# Nanobody mutations against an HTH cro/C1-type domain-containing protein

The target is an HTH cro/C1-type domain-containing protein from Eubacteriales.

Target sequence: METITTGKRLKALREDRGLSQSQLAKKADINSRVLQTYEQDDRDIAGAKLKTLLKVCVALECRLEDIVTDDETLALIAAYNRR

Starting nanobody binder (VHH), numbered sequentially along the chain: DVQLVESGGGLVQPGGSLRLSCAYSGSISDIYVMDWYRQAPGKERELVAGILTLKSLPADSTNYADSVKGRFTISRDSAKNTVYLQMNSLKPEDTAVYYCNALDVRGGATYDYWGQGTQVTVSS

The two are predicted to dock like this:
Amino acid sequence: METITTGKRLKALREDRGLSQSQLAKKADINSRVLQTYEQDDRDIAGAKLKTLLKVCVALECRLEDIVTDDETLALIAAYNRR
Amino acid sequence: DVQLVESGGGLVQPGGSLRLSCAYSGSISDIYVMDWYRQAPGKERELVAGILTLKSLPADSTNYADSVKGRFTISRDSAKNTVYLQMNSLKPEDTAVYYCNALDVRGGATYDYWGQGTQVTVSS
Repeated sequence: METITTGKRLKALREDRGLSQSQLAKKADINSRVLQTYEQDDRDIAGAKLKTLLKVCVALECRLEDIVTDDETLALIAAYNRR
Repeated sequence: DVQLVESGGGLVQPGGSLRLSCAYSGSISDIYVMDWYRQAPGKERELVAGILTLKSLPADSTNYADSVKGRFTISRDSAKNTVYLQMNSLKPEDTAVYYCNALDVRGGATYDYWGQGTQVTVSS
């Protein structure tokens, strides 16, 4: 099974919501070229500023754990949500 | 697959102590979060204590429900694949089935595993 990346998760969620890259960028108030770099795995969105990541999650109506793939980050999110 | 087996439950008088164990086994590489939950009859299951272990943290991070702080202590022995719940100064309201939960993370996804539970009864 191919390992899924943050970029692939981001793209899949965007397409599932019926949004183009430019539509998502506008909805999340982020630069569309930066969004492209996240989807292409040129830059990891999990390393973006927290506000940027959260704006994308709000625009996609998703949770952080739907995008993030790093094991320790997923564990931290789970621990955080359980409090 | 991952299997969790709780043990150490039983009948104890108020003010007594019990130590619960949760042994985990199966196809596991790393378990990052281990929690104890409890459920009394007619009540919702509630988190009692949790322990978070990460390579990026210098020590395990623990948390407790307010109702058990100062009385219960969670600990983990990774060499034995076991998490413990030391329960001191037990009260009748601690009576419940106690469940162990483990979070496994594989390939960018999380998987929760649950034990079948162990009964703790504190009778006055």

All structures and outcomes here are computed, not measured, and real binding may differ from these predictions.

## Trial 1: p.Gly107Asp

The CDR3 mutation p.Gly107Asp leaves the ranking essentially unchanged, so the starting sequence remains the working design. Glycine only brushes target Ile4 and Arg9, and aspartate adds just a glancing contact with target Met1. Despite the nearby arginine, the new carboxylate forms no salt bridge.

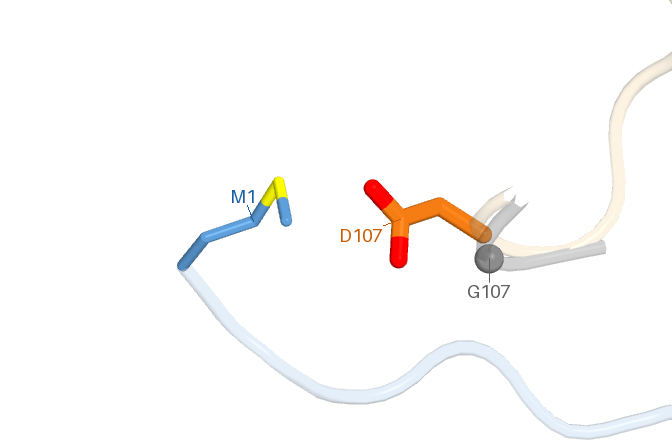
The p.Gly107Asp site near target Met1, with the old side chain in gray, the new one in orange and target residues in blue. The close-ups each come from a single predicted structure, whose polar contacts are dashed; the discussion ignores those that don't recur across predictions.

## Trial 2: p.Leu54Arg/p.Ala109Phe

Together, p.Leu54Arg/p.Ala109Phe bring a large predicted loss and are discarded. In the working design, CDR2 Leu54 rests against target Glu72 and Leu76, while CDR3 Ala109 grazes target Arg9 and Leu74. The mutant cannot be placed reliably on the target. A charge beside target Leu76 may be unfavorable, but the two mutations are not separated.

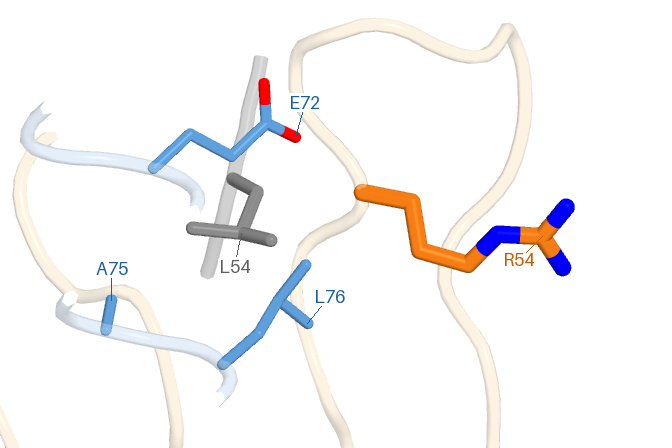
Close-up of p.Leu54Arg with target Glu72, Ala75 and Leu76.

## Trial 3: p.Gly108Glu

With p.Gly108Glu, the binder ranks far lower, and glycine is retained. The backbone of this CDR3 residue hydrogen-bonds to target Arg9, whereas the mutant has no dependable binding geometry. Although glutamate could in principle pair with arginine, the loop may need glycine's small size or conformational freedom to approach it.

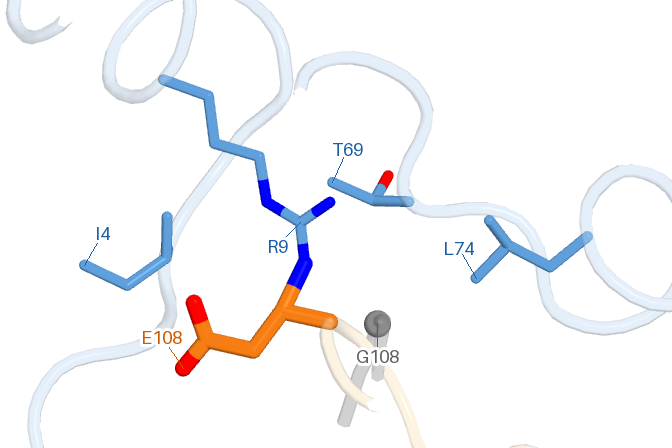
The p.Gly108Glu site with target Ile4, Arg9, Thr69 and Leu74.

## Trial 4: p.Tyr32Ile/p.Asp112Phe

The pair p.Tyr32Ile/p.Asp112Phe is expected to hurt severely and is not kept. CDR1 Tyr32 lies against target Asp71, Glu72 and Ala75, and CDR3 Asp112 forms a salt bridge with target Arg82. Removing both the ring and the charge leaves the complex uncertain, and either change could be responsible.

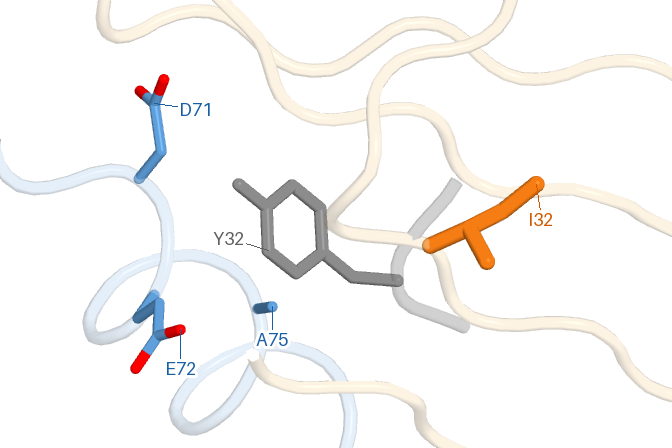
Close-up of p.Tyr32Ile with target Asp71, Glu72 and Ala75.

## Trial 5: p.Leu52Phe

The CDR2 mutation p.Leu52Phe gives a predicted loss, so leucine stays. Leu52 meets the small side chain of target Ala79, but the phenylalanine variant yields no trustworthy arrangement. Both residues are hydrophobic, which suggests a problem of shape: a rigid ring may not fit so close to the target helix.

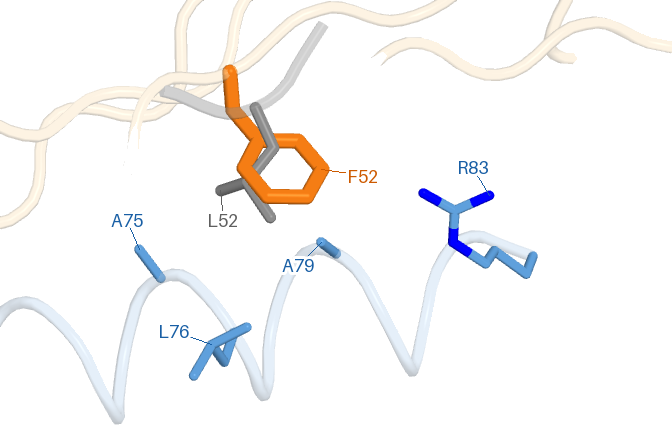
The p.Leu52Phe site with target Ala75, Leu76, Ala79 and Arg83.

## Trial 6: p.Val105Asn

Introducing p.Val105Asn lowers the ranking, and the working design is unchanged. CDR3 Val105 sits against target Asp71 and Leu74; with asparagine, the binder's placement becomes unclear. A polar amide probably makes a poor substitute for valine's methyl groups beside the target leucine.

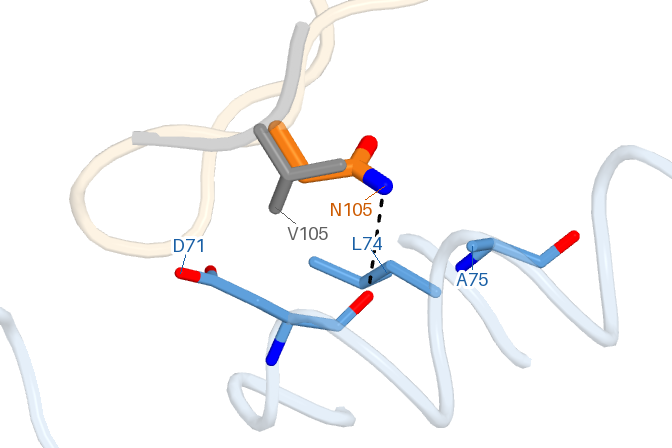
Close-up of p.Val105Asn with target Asp71, Leu74 and Ala75.

## Trial 7: p.Ile31Asn/p.Val33Leu

The CDR1 pair p.Ile31Asn/p.Val33Leu produces a predicted gain and is carried into the working design. Ile31 has no persistent target contact, whereas Asn31 touches target Glu72. Val33 only skims target Ala75 and Arg82, whereas the longer Leu33 covers target Ala75, Ala78 and Ala79. These alanines offer a low, nonpolar surface that plausibly suits leucine.

Elsewhere, binder Leu52 reaches target Ala75 and binder Leu103 meets target Ala78 and Arg82, while binder Tyr32 withdraws from target Asp71 and Ala75. The gain cannot be assigned to either mutation alone.

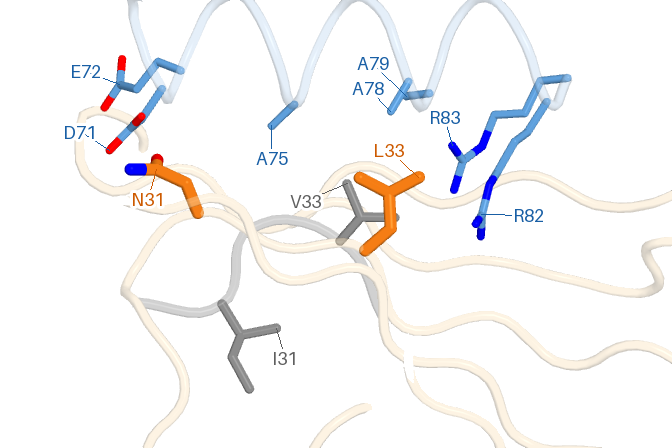
The p.Ile31Asn/p.Val33Leu sites with target Asp71, Glu72, Ala75, Ala78, Ala79, Arg82 and Arg83.

## Trial 8: p.Asn31Phe

The p.Asn31Phe variant ranks lower, and Asn31 is retained. Phenylalanine gives up the contact with target Glu72 and finds no lasting replacement. Binder Leu33, Leu52 and Leu103 also lose contact with target Ala75, Ala79 and Ala78, respectively. Neither phenylalanine nor the original isoleucine engages the target, suggesting that this acidic patch prefers a small polar neighbor.

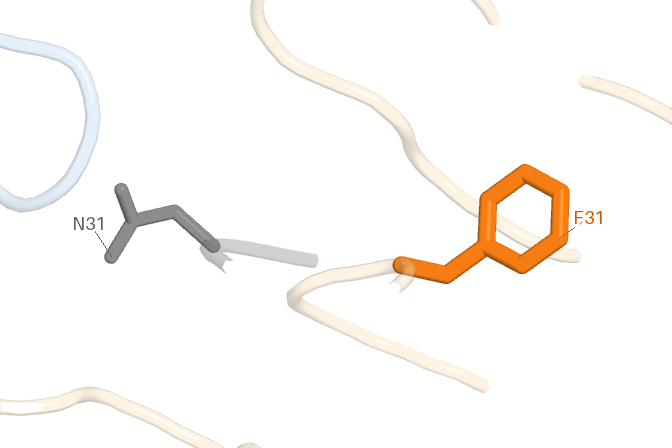
Close-up of p.Asn31Phe with the old binder laid onto the new pose and no target residue near enough to be drawn.

## Trial 9: p.Arg106Lys

No appreciable change is predicted for p.Arg106Lys, and the working design keeps arginine. Both side chains at this CDR3 position make only marginal contact with target Asp71. The exchange preserves the positive charge and appears to leave the interface much as it is.

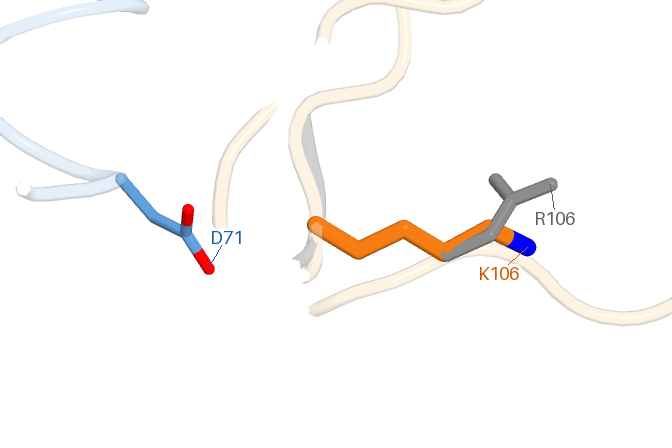
The p.Arg106Lys site with target Asp71.

## Trial 10: p.Thr110Tyr

The CDR3 mutation p.Thr110Tyr is expected to help and joins the working design. Threonine makes no consistent contact, but tyrosine extends to target Glu65, Leu74 and Ala78 and hydrogen-bonds to the backbone of target Leu74. A broad ring with a polar tip seems well matched to this partly nonpolar surface. Binder framework residue Ser61 also gains backbone and side-chain hydrogen bonds to target Arg83, while binder Leu103 leaves target Ala78.

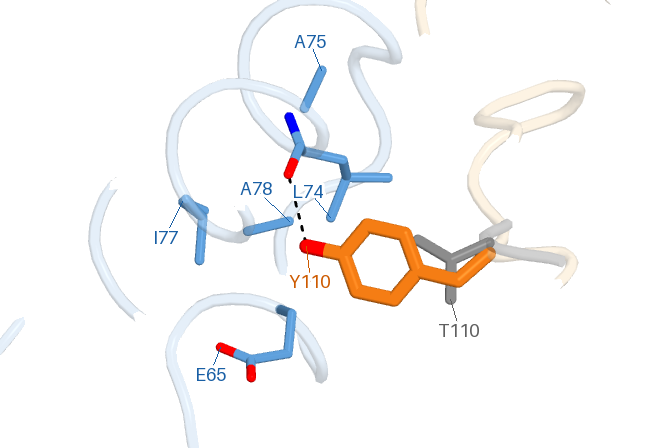
Close-up of p.Thr110Tyr with target Glu65, Leu74, Ala75, Ile77 and Ala78.

## Trial 11: p.Gly50Phe/p.Tyr110Asn

A predicted loss follows p.Gly50Phe/p.Tyr110Asn, and neither mutation is kept. In CDR2, Gly50 scarcely reaches target Arg83, whereas Phe50 lies against target Ala79 and Arg82. Binder Leu33 and Asp35 also close in on target Arg82. However, Asn110 retains only a faint touch on target Leu74, binder Ser61 releases target Arg83, and binder Asn31 loses a contact with target Asp71. Removing the tyrosine may outweigh the added contacts, although Phe50 is not tested alone.

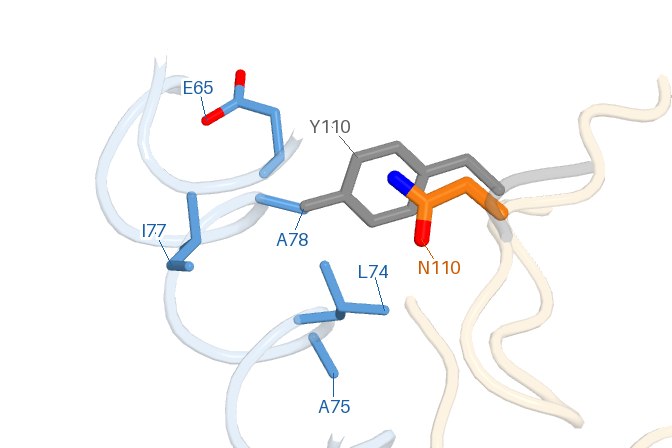
The p.Tyr110Asn site with target Glu65, Leu74, Ala75, Ile77 and Ala78.

## Trial 12: p.Tyr110Ile

On its own, p.Tyr110Ile ranks lower, so tyrosine stays. Isoleucine still contacts target Leu74 but cannot hydrogen-bond to its backbone, and it misses target Glu65 and Ala78. Binder Leu33 gains target Arg82, while binder Leu52 loses target Ala79 and binder Ser61 loses its bonds to target Arg83. Hydrophobicity alone appears insufficient at position 110, where tyrosine's reach and hydroxyl probably both matter.

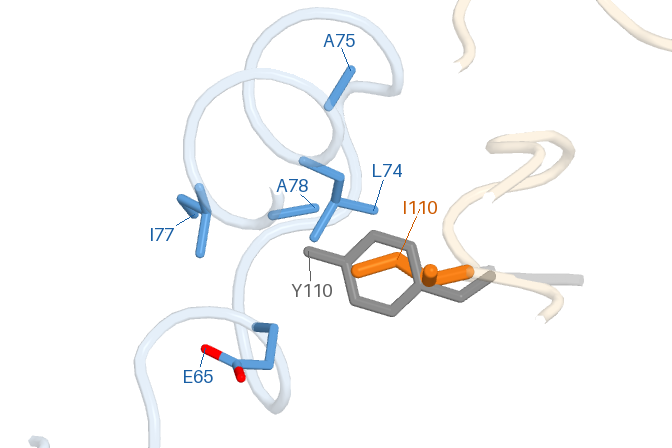
Close-up of p.Tyr110Ile with target Glu65, Leu74, Ala75, Ile77 and Ala78.

## Trial 13: p.Asn31Ile/p.Leu33Ile

Combining p.Asn31Ile/p.Leu33Ile is expected to hurt, and the working design stands. Restoring Ile31 removes asparagine's contacts with target Asp71 and Glu72. Ile33 keeps target Ala78 and Ala79 but loses Ala75, as does binder Leu52. Binder Tyr32 returns to target Asp71, Glu72 and Ala75, apparently without compensating. Isoleucine branches closer to the backbone than leucine and may fit less well at position 33, but its effect is not isolated.

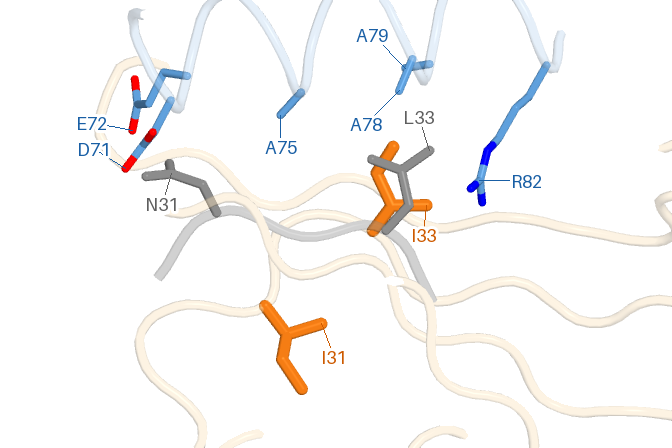
The p.Asn31Ile/p.Leu33Ile sites with target Asp71, Glu72, Ala75, Ala78, Ala79 and Arg82.

## Trial 14: p.Leu33Ser

For p.Leu33Ser the prediction is a loss, and leucine is retained. Serine leaves target Ala75, Ala78 and Ala79 and merely grazes target Arg82. Binder Ser61 and Asn63 also lose their hydrogen bonds to target Arg83. This single mutation supports the inference that position 33 needs enough nonpolar bulk to cover the alanine surface.

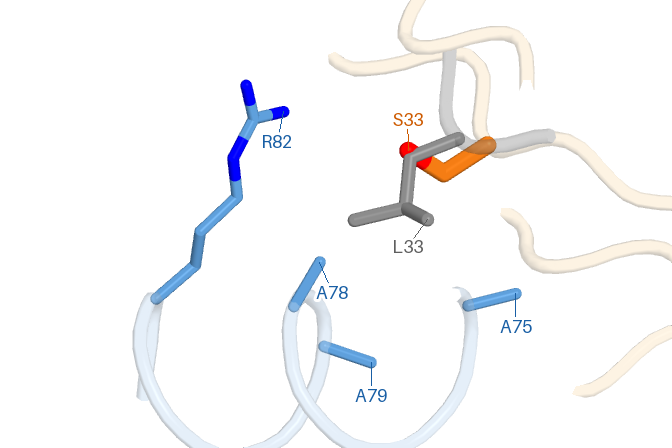
Close-up of p.Leu33Ser with target Ala75, Ala78, Ala79 and Arg82.

## Trial 15: p.Ala109Tyr

With p.Ala109Tyr, the binder ranks higher and becomes the working design. Alanine at this CDR3 position lightly touches target Asp71 and Leu74, whereas tyrosine settles against target Ile4, in a loop near the N terminus. The ring probably helps by extending the interface onto that hydrophobic side chain. Its acceptance also suggests that Arg54, rather than Phe109, caused the loss in trial 2, although both the aromatic residue and the background differ.

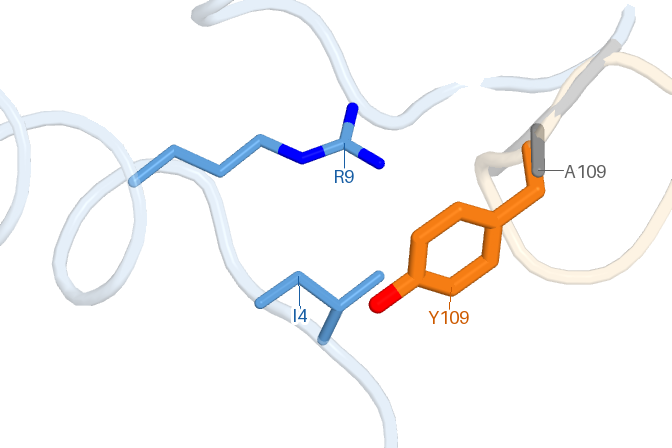
The p.Ala109Tyr site with target Ile4 and Arg9.

## Trial 16: p.Leu33Trp/p.Lys55Asn

The pair p.Leu33Trp/p.Lys55Asn causes a large predicted loss and is set aside. Leu33 by now spans target Ala75, Ala78, Ala79 and Arg82. Tryptophan keeps the latter two and hydrogen-bonds to the backbone of target Ala75, but loses target Ala78, while binder Leu52 parts from target Ala75 and Ala79. In CDR2, the backbone hydrogen bond from Lys55 to target Glu72 gives way to a slight touch by Asn55. The bulky indole may push CDR2 away, but the lysine substitution could also contribute.

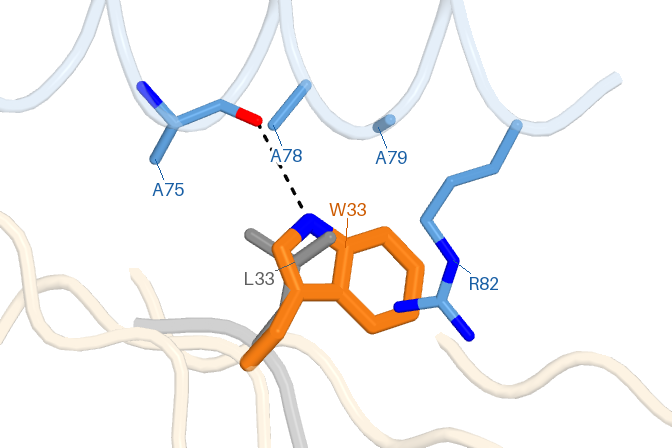
Close-up of p.Leu33Trp with target Ala75, Ala78, Ala79 and Arg82.

## Final design

The best design overall is that of trial 15, carrying p.Ile31Asn/p.Val33Leu/p.Ala109Tyr/p.Thr110Tyr. It ranks far higher than the start, and its interface is predicted with confidence.

Final sequence: DVQLVESGGGLVQPGGSLRLSCAYSGSISDNYLMDWYRQAPGKERELVAGILTLKSLPADSTNYADSVKGRFTISRDSAKNTVYLQMNSLKPEDTAVYYCNALDVRGGYYYDYWGQGTQVTVSS

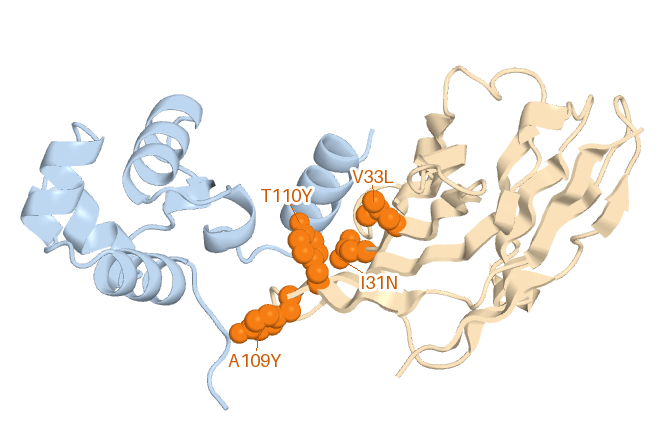
The whole final complex, with the target in pale blue, the binder in pale orange and side chains that differ from the start as orange spheres.

## What the predictions favor

The predictions favor close nonpolar coverage of the target's C-terminal helix. Binder Leu33 and Leu52 cover its alanine surface, Leu54 meets target Leu76, and Val105 meets target Leu74. Tyrosine is favored at binder position 110, where it combines ring contact with a hydrogen bond to the target backbone, and at 109, where it reaches target Ile4.

Polar contacts surround this core. At the acidic end, binder Asn31 touches target Asp71 and Glu72, and binder Lys55 and Ser56 hydrogen-bond to Glu72. The backbones of binder Gly107 and Gly108 bond to target Asp71, with Gly108 also engaging target Arg9. At the basic end, target Arg82 forms a salt bridge with binder Asp35 and a hydrogen bond with binder Asn101, and is flanked by binder Leu47 and Leu103. Target Arg83 bonds to binder Ser61 and Asn63.

In the binder, the predictions disfavor phenylalanine at 31 or 52, serine at 33, asparagine at 105, glutamate at 108 and isoleucine at 110. Arg54, Trp33 and removal of Asp112 are suspect, but each is tested only alongside another mutation. The mutations tried at 106 and 107 make little predicted difference.